What changes a nanobody's predicted fit to a TY-Chap N-terminal domain-containing protein

The target is a TY-Chap N-terminal domain-containing protein from Gordonia, and the sequence used here may be one domain of it: MSDNDFDGTVVDGAGEEAWRRHRIGLIRQIAGLDGGTELIIATDPRHTGPRARITVVATSTGIRMHIHPQDLYVDPGRFLRQLDTLTALGWGAGVAGEVIADADRRHLGELTDLVVLTLREVCDVVFPMHLQTLPGDRRPARSHADRAA
The binder is a nanobody, numbered sequentially along its chain, and the starting design is: QVKLEESGGGSVQTGGSLRLTCAASGRPISDLSSGWFRQAPGKEREFVSGISSSGLLTGYADSVKGRFTISRDNAKNTVDLQMNSLKPEDTAIYYCAAVDVEEDDDGDEFDDYWGQGTQVTVSS

Modelled complex:
Amino acid sequence: MSDNDFDGTVVDGAGEEAWRRHRIGLIRQIAGLDGGTELIIATDPRHTGPRARITVVATSTGIRMHIHPQDLYVDPGRFLRQLDTLTALGWGAGVAGEVIADADRRHLGELTDLVVLTLREVCDVVFPMHLQTLPGDRRPARSHADRAA
Amino acid sequence: QVKLEESGGGSVQTGGSLRLTCAASGRPISDLSSGWFRQAPGKEREFVSGISSSGLLTGYADSVKGRFTISRDNAKNTVDLQMNSLKPEDTAIYYCAAVDVEEDDDGDEFDDYWGQGTQVTVSS
């Protein structure tokens, strides 16, 4: 039995199906965000292992995601390589030193793919059951540059 | 073999500024993802700032954002940390670190390179 066969009897591995379901759920959650509200995708603090925390914000022009680099830090060598992997995936630098990605709502699929790839390839999250999605905290007042971005 | 040498440490008063320089040799800095880490007495080493090998992506610890700026000079083969508005809690040994992104990742551990450190002391 081939692991990439079309016969319908062997589905993708349990991990791949779990990530597929997680992706569908994320698209729905992000699509439902009201302007100025946040969604946080983070590792469950009850589990040891990788560290991840991605914040998704609905803006007036679309969706912004950001990562604070210290939320990724595990050890120096790993972290420095994580910076290069983030660049290769298409993340950019924000004005306040955060790592960001933007998209309009017509491209939620691509944006969600970036989230999943980041969780898997940068943060080394193997199974999405170790993730939780949380409502964000109330955002303090910020400069117009942060809001306009 | 990559070697890293820090300079620019010293003593300043609260609110002062210092510029740390990390000179790399053995490889072009553009082949390295590099950054600054620090260790205060009685604390574990912590991330301060990093810059990707392309120079396009930078990162900062929340405690230094808006006060510290990382930059790179490919012609001088250096990575610098400009530290402004210094506080006593910034007192630490500052280490330059780098990873050669052209090396194979065998999955066990990365070959990371470290300087010997430079002391920064911020007095009240």
Structures and outcomes alike come from computation, judged by scoring the modelled interface, and nothing here was measured at the bench.

What happens when two CDR2 residues of the starting design are changed together, as p.Ile51Val/p.Leu57Tyr? The pair is far inferior by the score, and the starting design remains the current lead. Binder Leu57 is buried against target Leu83, Leu86, Gly92, Ala93 and Val99, while Ile51 only grazes Leu83. With both mutations, the model no longer settles on a trustworthy placement, so no new contacts can be read. Perhaps the bulkier, partly polar tyrosine suits this greasy pocket poorly, but the two changes are not separated.

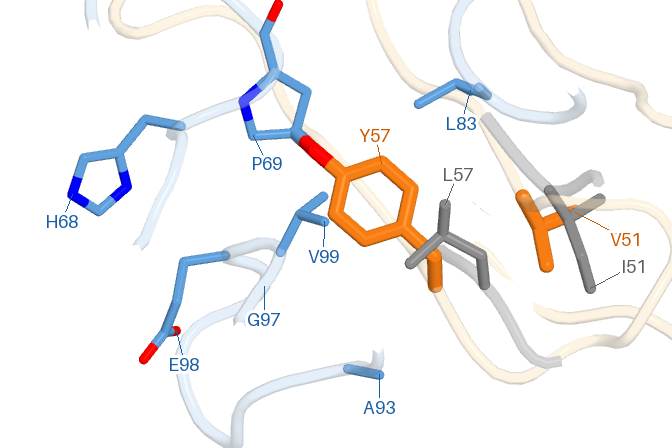
Close-up of p.Ile51Val/p.Leu57Tyr, with the old side chains gray, the new ones orange and target residues including Leu83, Ala93 and Val99 blue. Dashes in these pictures mark polar contacts in a single prediction; only those that persist from model to model count as bonds in the text.

Can the neighbouring CDR2 position take a long, charged side chain, p.Ser52Arg? By the score this single mutation is far inferior to the current lead, which stays unchanged. Ser52 is small and rests against target Leu83. Once arginine replaces it, the predicted complex loses its reliable arrangement. A likely reason is that a bulky positive charge gains little beside a leucine.

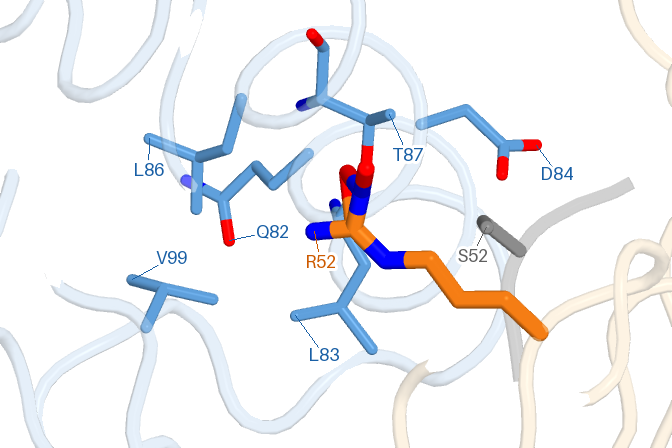
Close-up of p.Ser52Arg, with target Leu83, Asp84 and Thr87 among the residues drawn.

Would a ring at the same place do better, alongside a stiffer residue two positions on, in p.Ser52His/p.Ser54Pro? This trial too is far inferior by the score, and the lead is kept. Ser52 gives up its place against target Leu83, and Ser54 had only a light touch on Thr87. Neither new residue has a dependable position in the model. Histidine is larger and still polar, which may not suit Leu83, though proline could equally be to blame, since it restricts the backbone.

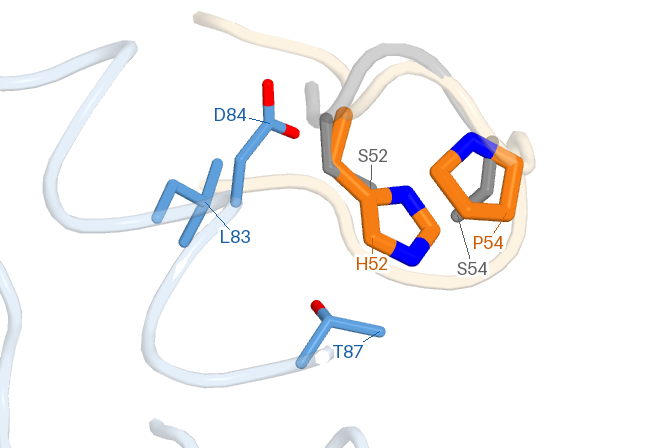
Close-up of p.Ser52His/p.Ser54Pro, with target Leu83, Asp84 and Thr87 drawn.

What if opposite charges are introduced in two loops, Asp in CDR1 and Lys in CDR2, as p.Gly35Asp/p.Ile51Lys? Again the score places the variant far below the current lead, which does not change. Both original residues are minor players: Gly35 brushes target Leu80 and Ile51 brushes Leu83. Yet no convincing pose survives the double mutation. The inference is that charge is unwelcome near these two leucines, even where the original contact is slight.

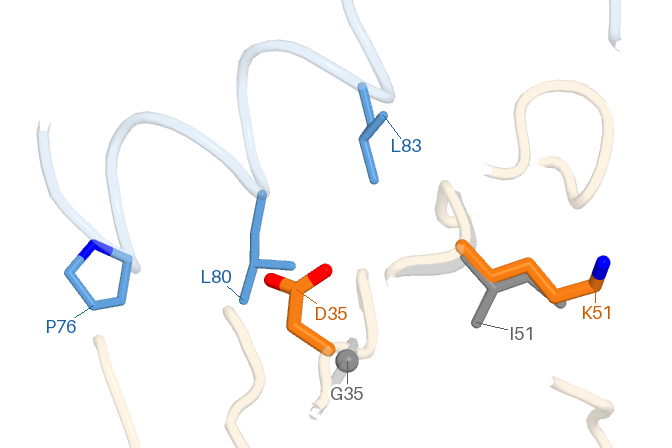
Close-up of p.Gly35Asp/p.Ile51Lys, laid onto the earlier design's pose, with target Pro76, Leu80 and Leu83 drawn.

Does Gly35 tolerate a flexible hydrophobic side chain instead, when Ser52 becomes lysine, in p.Gly35Met/p.Ser52Lys? The combination proves far inferior by the score, so the lead stands. Gly35 sits lightly near target Leu80, and Ser52 lies against Leu83. The predicted placement becomes unreliable with both changes present. Lysine, like arginine before it, brings length and positive charge to Leu83, which may explain part of the loss; methionine's share is unknown.

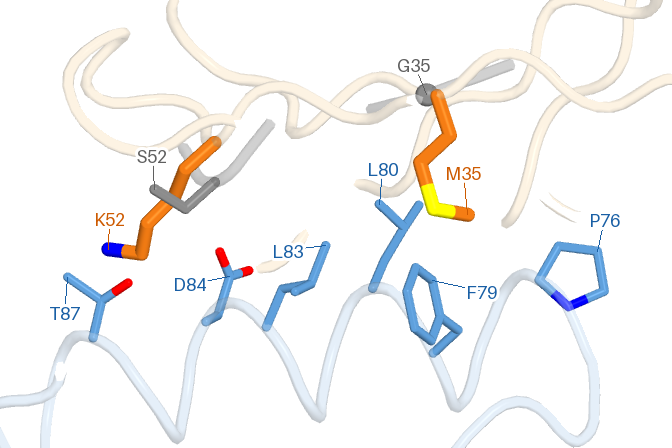
Close-up of p.Gly35Met/p.Ser52Lys, with target Leu80, Leu83 and Asp84 among the residues drawn.

And if the change at position 35 is as small as serine, with arginine beside it in CDR1, as p.Ser34Arg/p.Gly35Ser? This is also far inferior by the score, and nothing is carried forward. Ser34 and Gly35 each make only marginal contact with target Leu80. In the double variant, the model offers no dependable contacts for either. The large, charged arginine is the more drastic change and a plausible cause, but the trial cannot prove it.

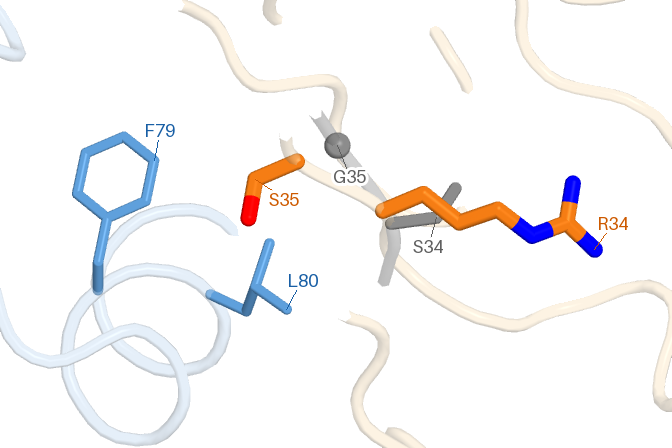
Close-up of p.Ser34Arg/p.Gly35Ser, with target Phe79 and Leu80 drawn.

What do two new positive charges do, one in CDR1 and one in CDR3, in p.Ser33Lys/p.Glu103Arg? They leave the design far inferior by the score, and the lead holds. The side chain of Ser33 hydrogen-bonds to the backbone of target Leu80 and packs against that residue, and Glu103 lies at the edge of target Arg81. The modelled pose is no longer dependable. Arg103 would place like charge near Arg81, a probable penalty, while Lys33 puts the serine's hydrogen bond at risk.

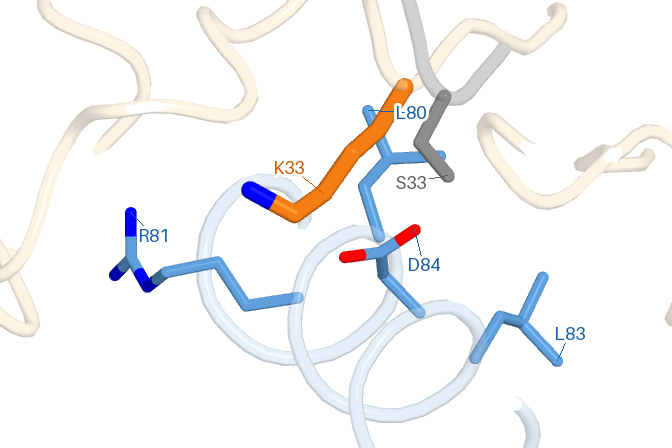
Close-up of p.Ser33Lys, with target Leu80, Arg81, Leu83 and Asp84 drawn.

How does the design respond to a modest polar change in CDR1 and a trimmed hydrophobic in CDR2, p.Ser34Asn/p.Leu57Val? Now the variant is superior by the score, and it becomes the current lead. Val57 still packs on target Leu83 and Val99 and adds Thr87, but it gives up Leu86, Gly92 and Ala93. Asn34 touches Leu80 as lightly as serine did. Elsewhere, the backbone of binder Asp100 gains a hydrogen bond to target Arg81, while Phe37 loses its packing on Leu80. Contacts are both won and lost, so they do not clearly explain the gain, and neither mutation can claim it alone.

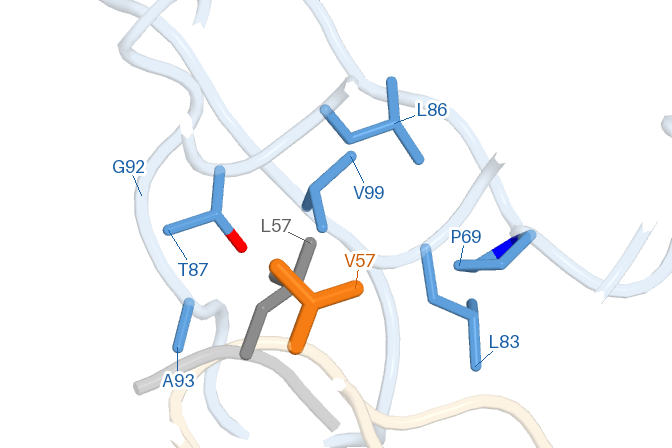
Close-up of p.Leu57Val, with target Leu83, Leu86, Thr87, Ala93 and Val99 among the residues drawn.

From this lead, what do a CDR2 aromatic and a slightly larger CDR3 hydrophobic bring, in p.Leu56Tyr/p.Val99Ile? The pair is inferior by the score, plainly though not drastically, and is not kept. Leu56 packs on target Thr87, whereas Tyr56 merely skims Ala93. Ile99 keeps the contacts of the binder's Val99, with target Gly77, Leu80 and Arg81. The Asp100 backbone hydrogen bond to Arg81 also disappears. The weaker packing at position 56 may matter, but the mutations were made together.

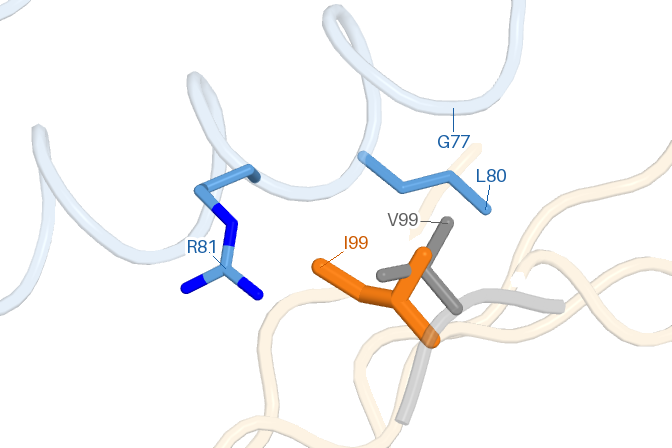
Close-up of p.Val99Ile, with target Gly77, Leu80 and Arg81 drawn.

Can a longer side chain with the same negative charge help late in CDR3, as in p.Asp112Glu? It is superior by the score, and this single mutation joins the lead. Asp112 packs on target Gly77; Glu112 keeps that packing, and its side chain adds a hydrogen bond to the Gly77 backbone. The extra reach is the likely benefit. It seems to outweigh two drawbacks: the glutamate lies near target Asp75, another negative charge, and the Asp100 backbone hydrogen bond to Arg81 is lost.

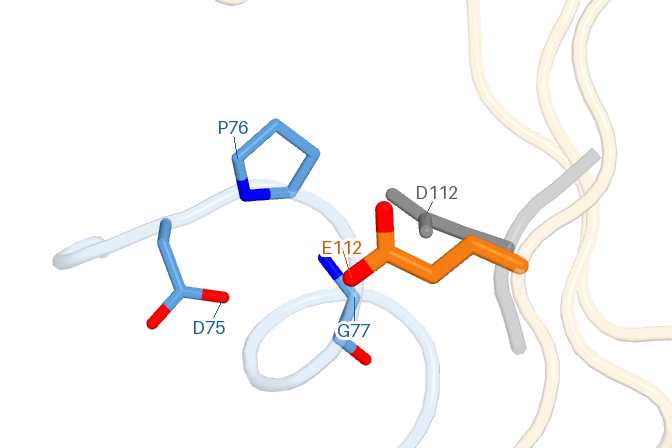
Close-up of p.Asp112Glu, with target Asp75, Pro76 and Gly77 drawn.

What about two small polar changes in and beside the CDR2 turn, p.Ser53Asn/p.Gly59Ser? Despite their modest size, they are far inferior by the score, and the lead is unchanged. Ser53 bonds to target Asp84 through both its backbone and its side chain. Asn53 retains the backbone bond and packs on Asp84, but the side-chain bond is gone. Ser59 packs on target Pro69 and Phe79, where glycine had only a faint contact with Pro69. The missing hydrogen bond may contribute, yet the contacts do not account for so large a drop.

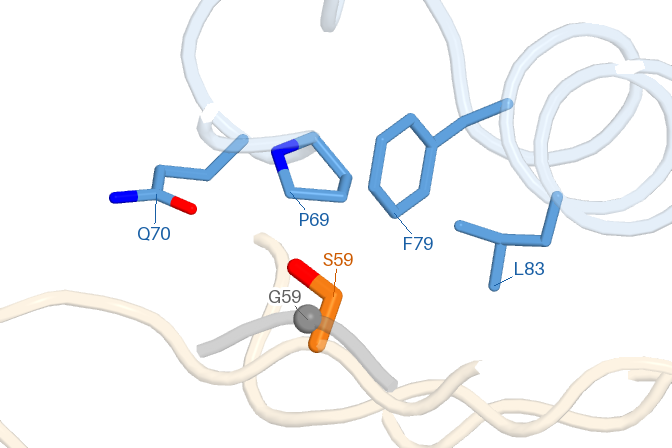
Close-up of p.Gly59Ser, with target Pro69, Gln70, Phe79 and Leu83 drawn.

Does position 59 accept something much bigger on its own, p.Gly59Arg? No: the variant is far inferior by the score, and glycine stays. Gly59 lies close to target Pro69 with almost no contact. With arginine there, the model cannot place the interface with confidence. The probable problem is bulk, since glycine has no side chain and arginine has a long one.

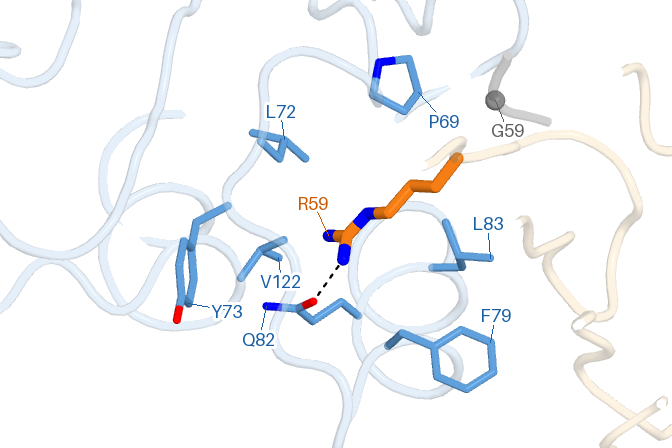
Close-up of p.Gly59Arg, with target Pro69, Tyr73, Phe79 and Leu83 among the residues drawn.

Might the smallest possible side chain be allowed at position 35, paired with a new negative charge in CDR2, in p.Gly35Ala/p.Ser54Glu? The result is far inferior by the score, and the lead stands. Gly35 and Ser54 have only slight contact with target Leu80 and Thr87 respectively, and the double variant has no trustworthy pose. Glutamate's added size and charge may be at fault, but alanine cannot be cleared.

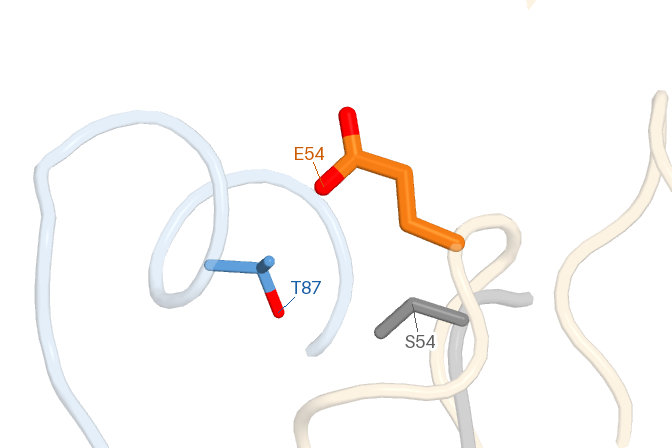
Close-up of p.Ser54Glu, with target Thr87 drawn.

What if CDR2 receives an aromatic and a hydrophobic side by side, p.Ile51Tyr/p.Ser52Leu? This pair is superior by the score and is carried forward. Leu52 packs on target Leu83, as serine did, while Tyr51 has no lasting contact with the target. The whole pose shifts. Phe37 regains its packing on Leu80, and framework Arg45 packs on Pro76 and forms a backbone hydrogen bond to Tyr73. In exchange, Ser33 lets go of Leu80, and Ser53 loses its backbone bond to Asp84. A hydrophobic side chain against Leu83 is a sensible partial reason, though tyrosine's role is unresolved.

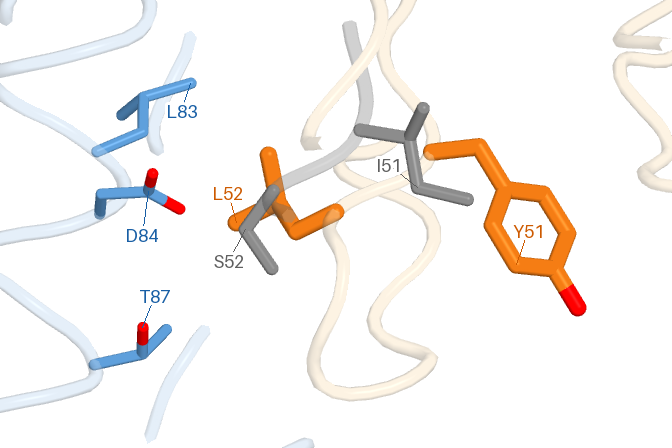
Close-up of p.Ile51Tyr/p.Ser52Leu, with target Leu83, Asp84 and Thr87 drawn.

Finally, is that leucine needed if CDR3 gains an aromatic, in p.Leu52Ser/p.Asp105Tyr? The variant is far inferior by the score, and Leu52 is retained. Ser52 now packs on target Thr87 instead of Leu83, while Tyr105 finds Arg81, which Asp105 had not steadily touched. The pose shifts again: Ser33 returns to Leu80, but its hydrogen bond to Asp84 and both Arg45 contacts vanish. Losing the hydrophobic match at Leu83 may hurt, although the tyrosine could share the blame.

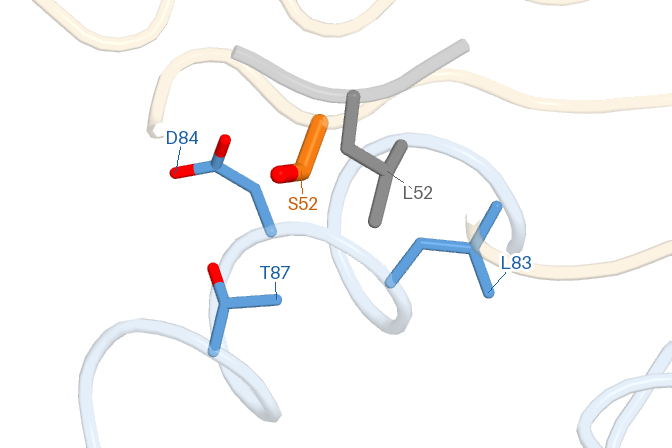
Close-up of p.Leu52Ser, with target Leu83, Asp84 and Thr87 drawn.

The overall best design therefore carries p.Ser34Asn/p.Ile51Tyr/p.Ser52Leu/p.Leu57Val/p.Asp112Glu, is far superior to the starting design by the score, and has a confidently predicted interface: QVKLEESGGGSVQTGGSLRLTCAASGRPISDLSNGWFRQAPGKEREFVSGYLSSGLVTGYADSVKGRFTISRDNAKNTVDLQMNSLKPEDTAIYYCAAVDVEEDDDGDEFDEYWGQGTQVTVSS

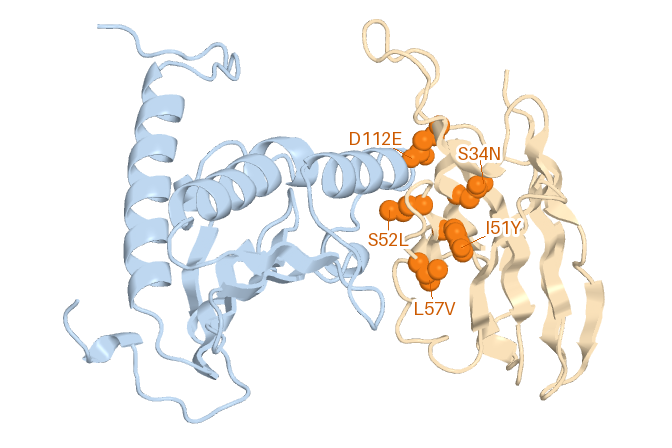
The whole final complex, with the target pale blue, the binder pale orange and the side chains that differ from the start shown as orange spheres.

What do the predictions favor against this target? They favor a hydrophobic core with a few well-placed polar contacts. Binder Phe37, Phe47 and Trp114, never mutated here, cover target Tyr73, Pro76, Phe79 and Leu80. In CDR2, leucine at 52 faces Leu83 and leucine at 56 packs on Ala93 and Val99. Arginine at 52 fails alone, and histidine and lysine fail in pairs. Valine at 57 belongs to the best design but has no notable contact in its final pose, so its value is less certain.

Serine at 33 is worth keeping for its hydrogen bond to Asp84, and glutamate at 112 for its side-chain bonds to the backbone of Phe79 and Leu80. The latter is the clearest gain, because that mutation was tested alone. Glycine is the safest choice at 59, where arginine fails by itself, and also at 35, where every replacement fails but always with a partner. Best avoided are bulky or charged side chains close to Leu80 and Leu83, and added positive charge near Arg81, though much of that evidence comes from paired mutations.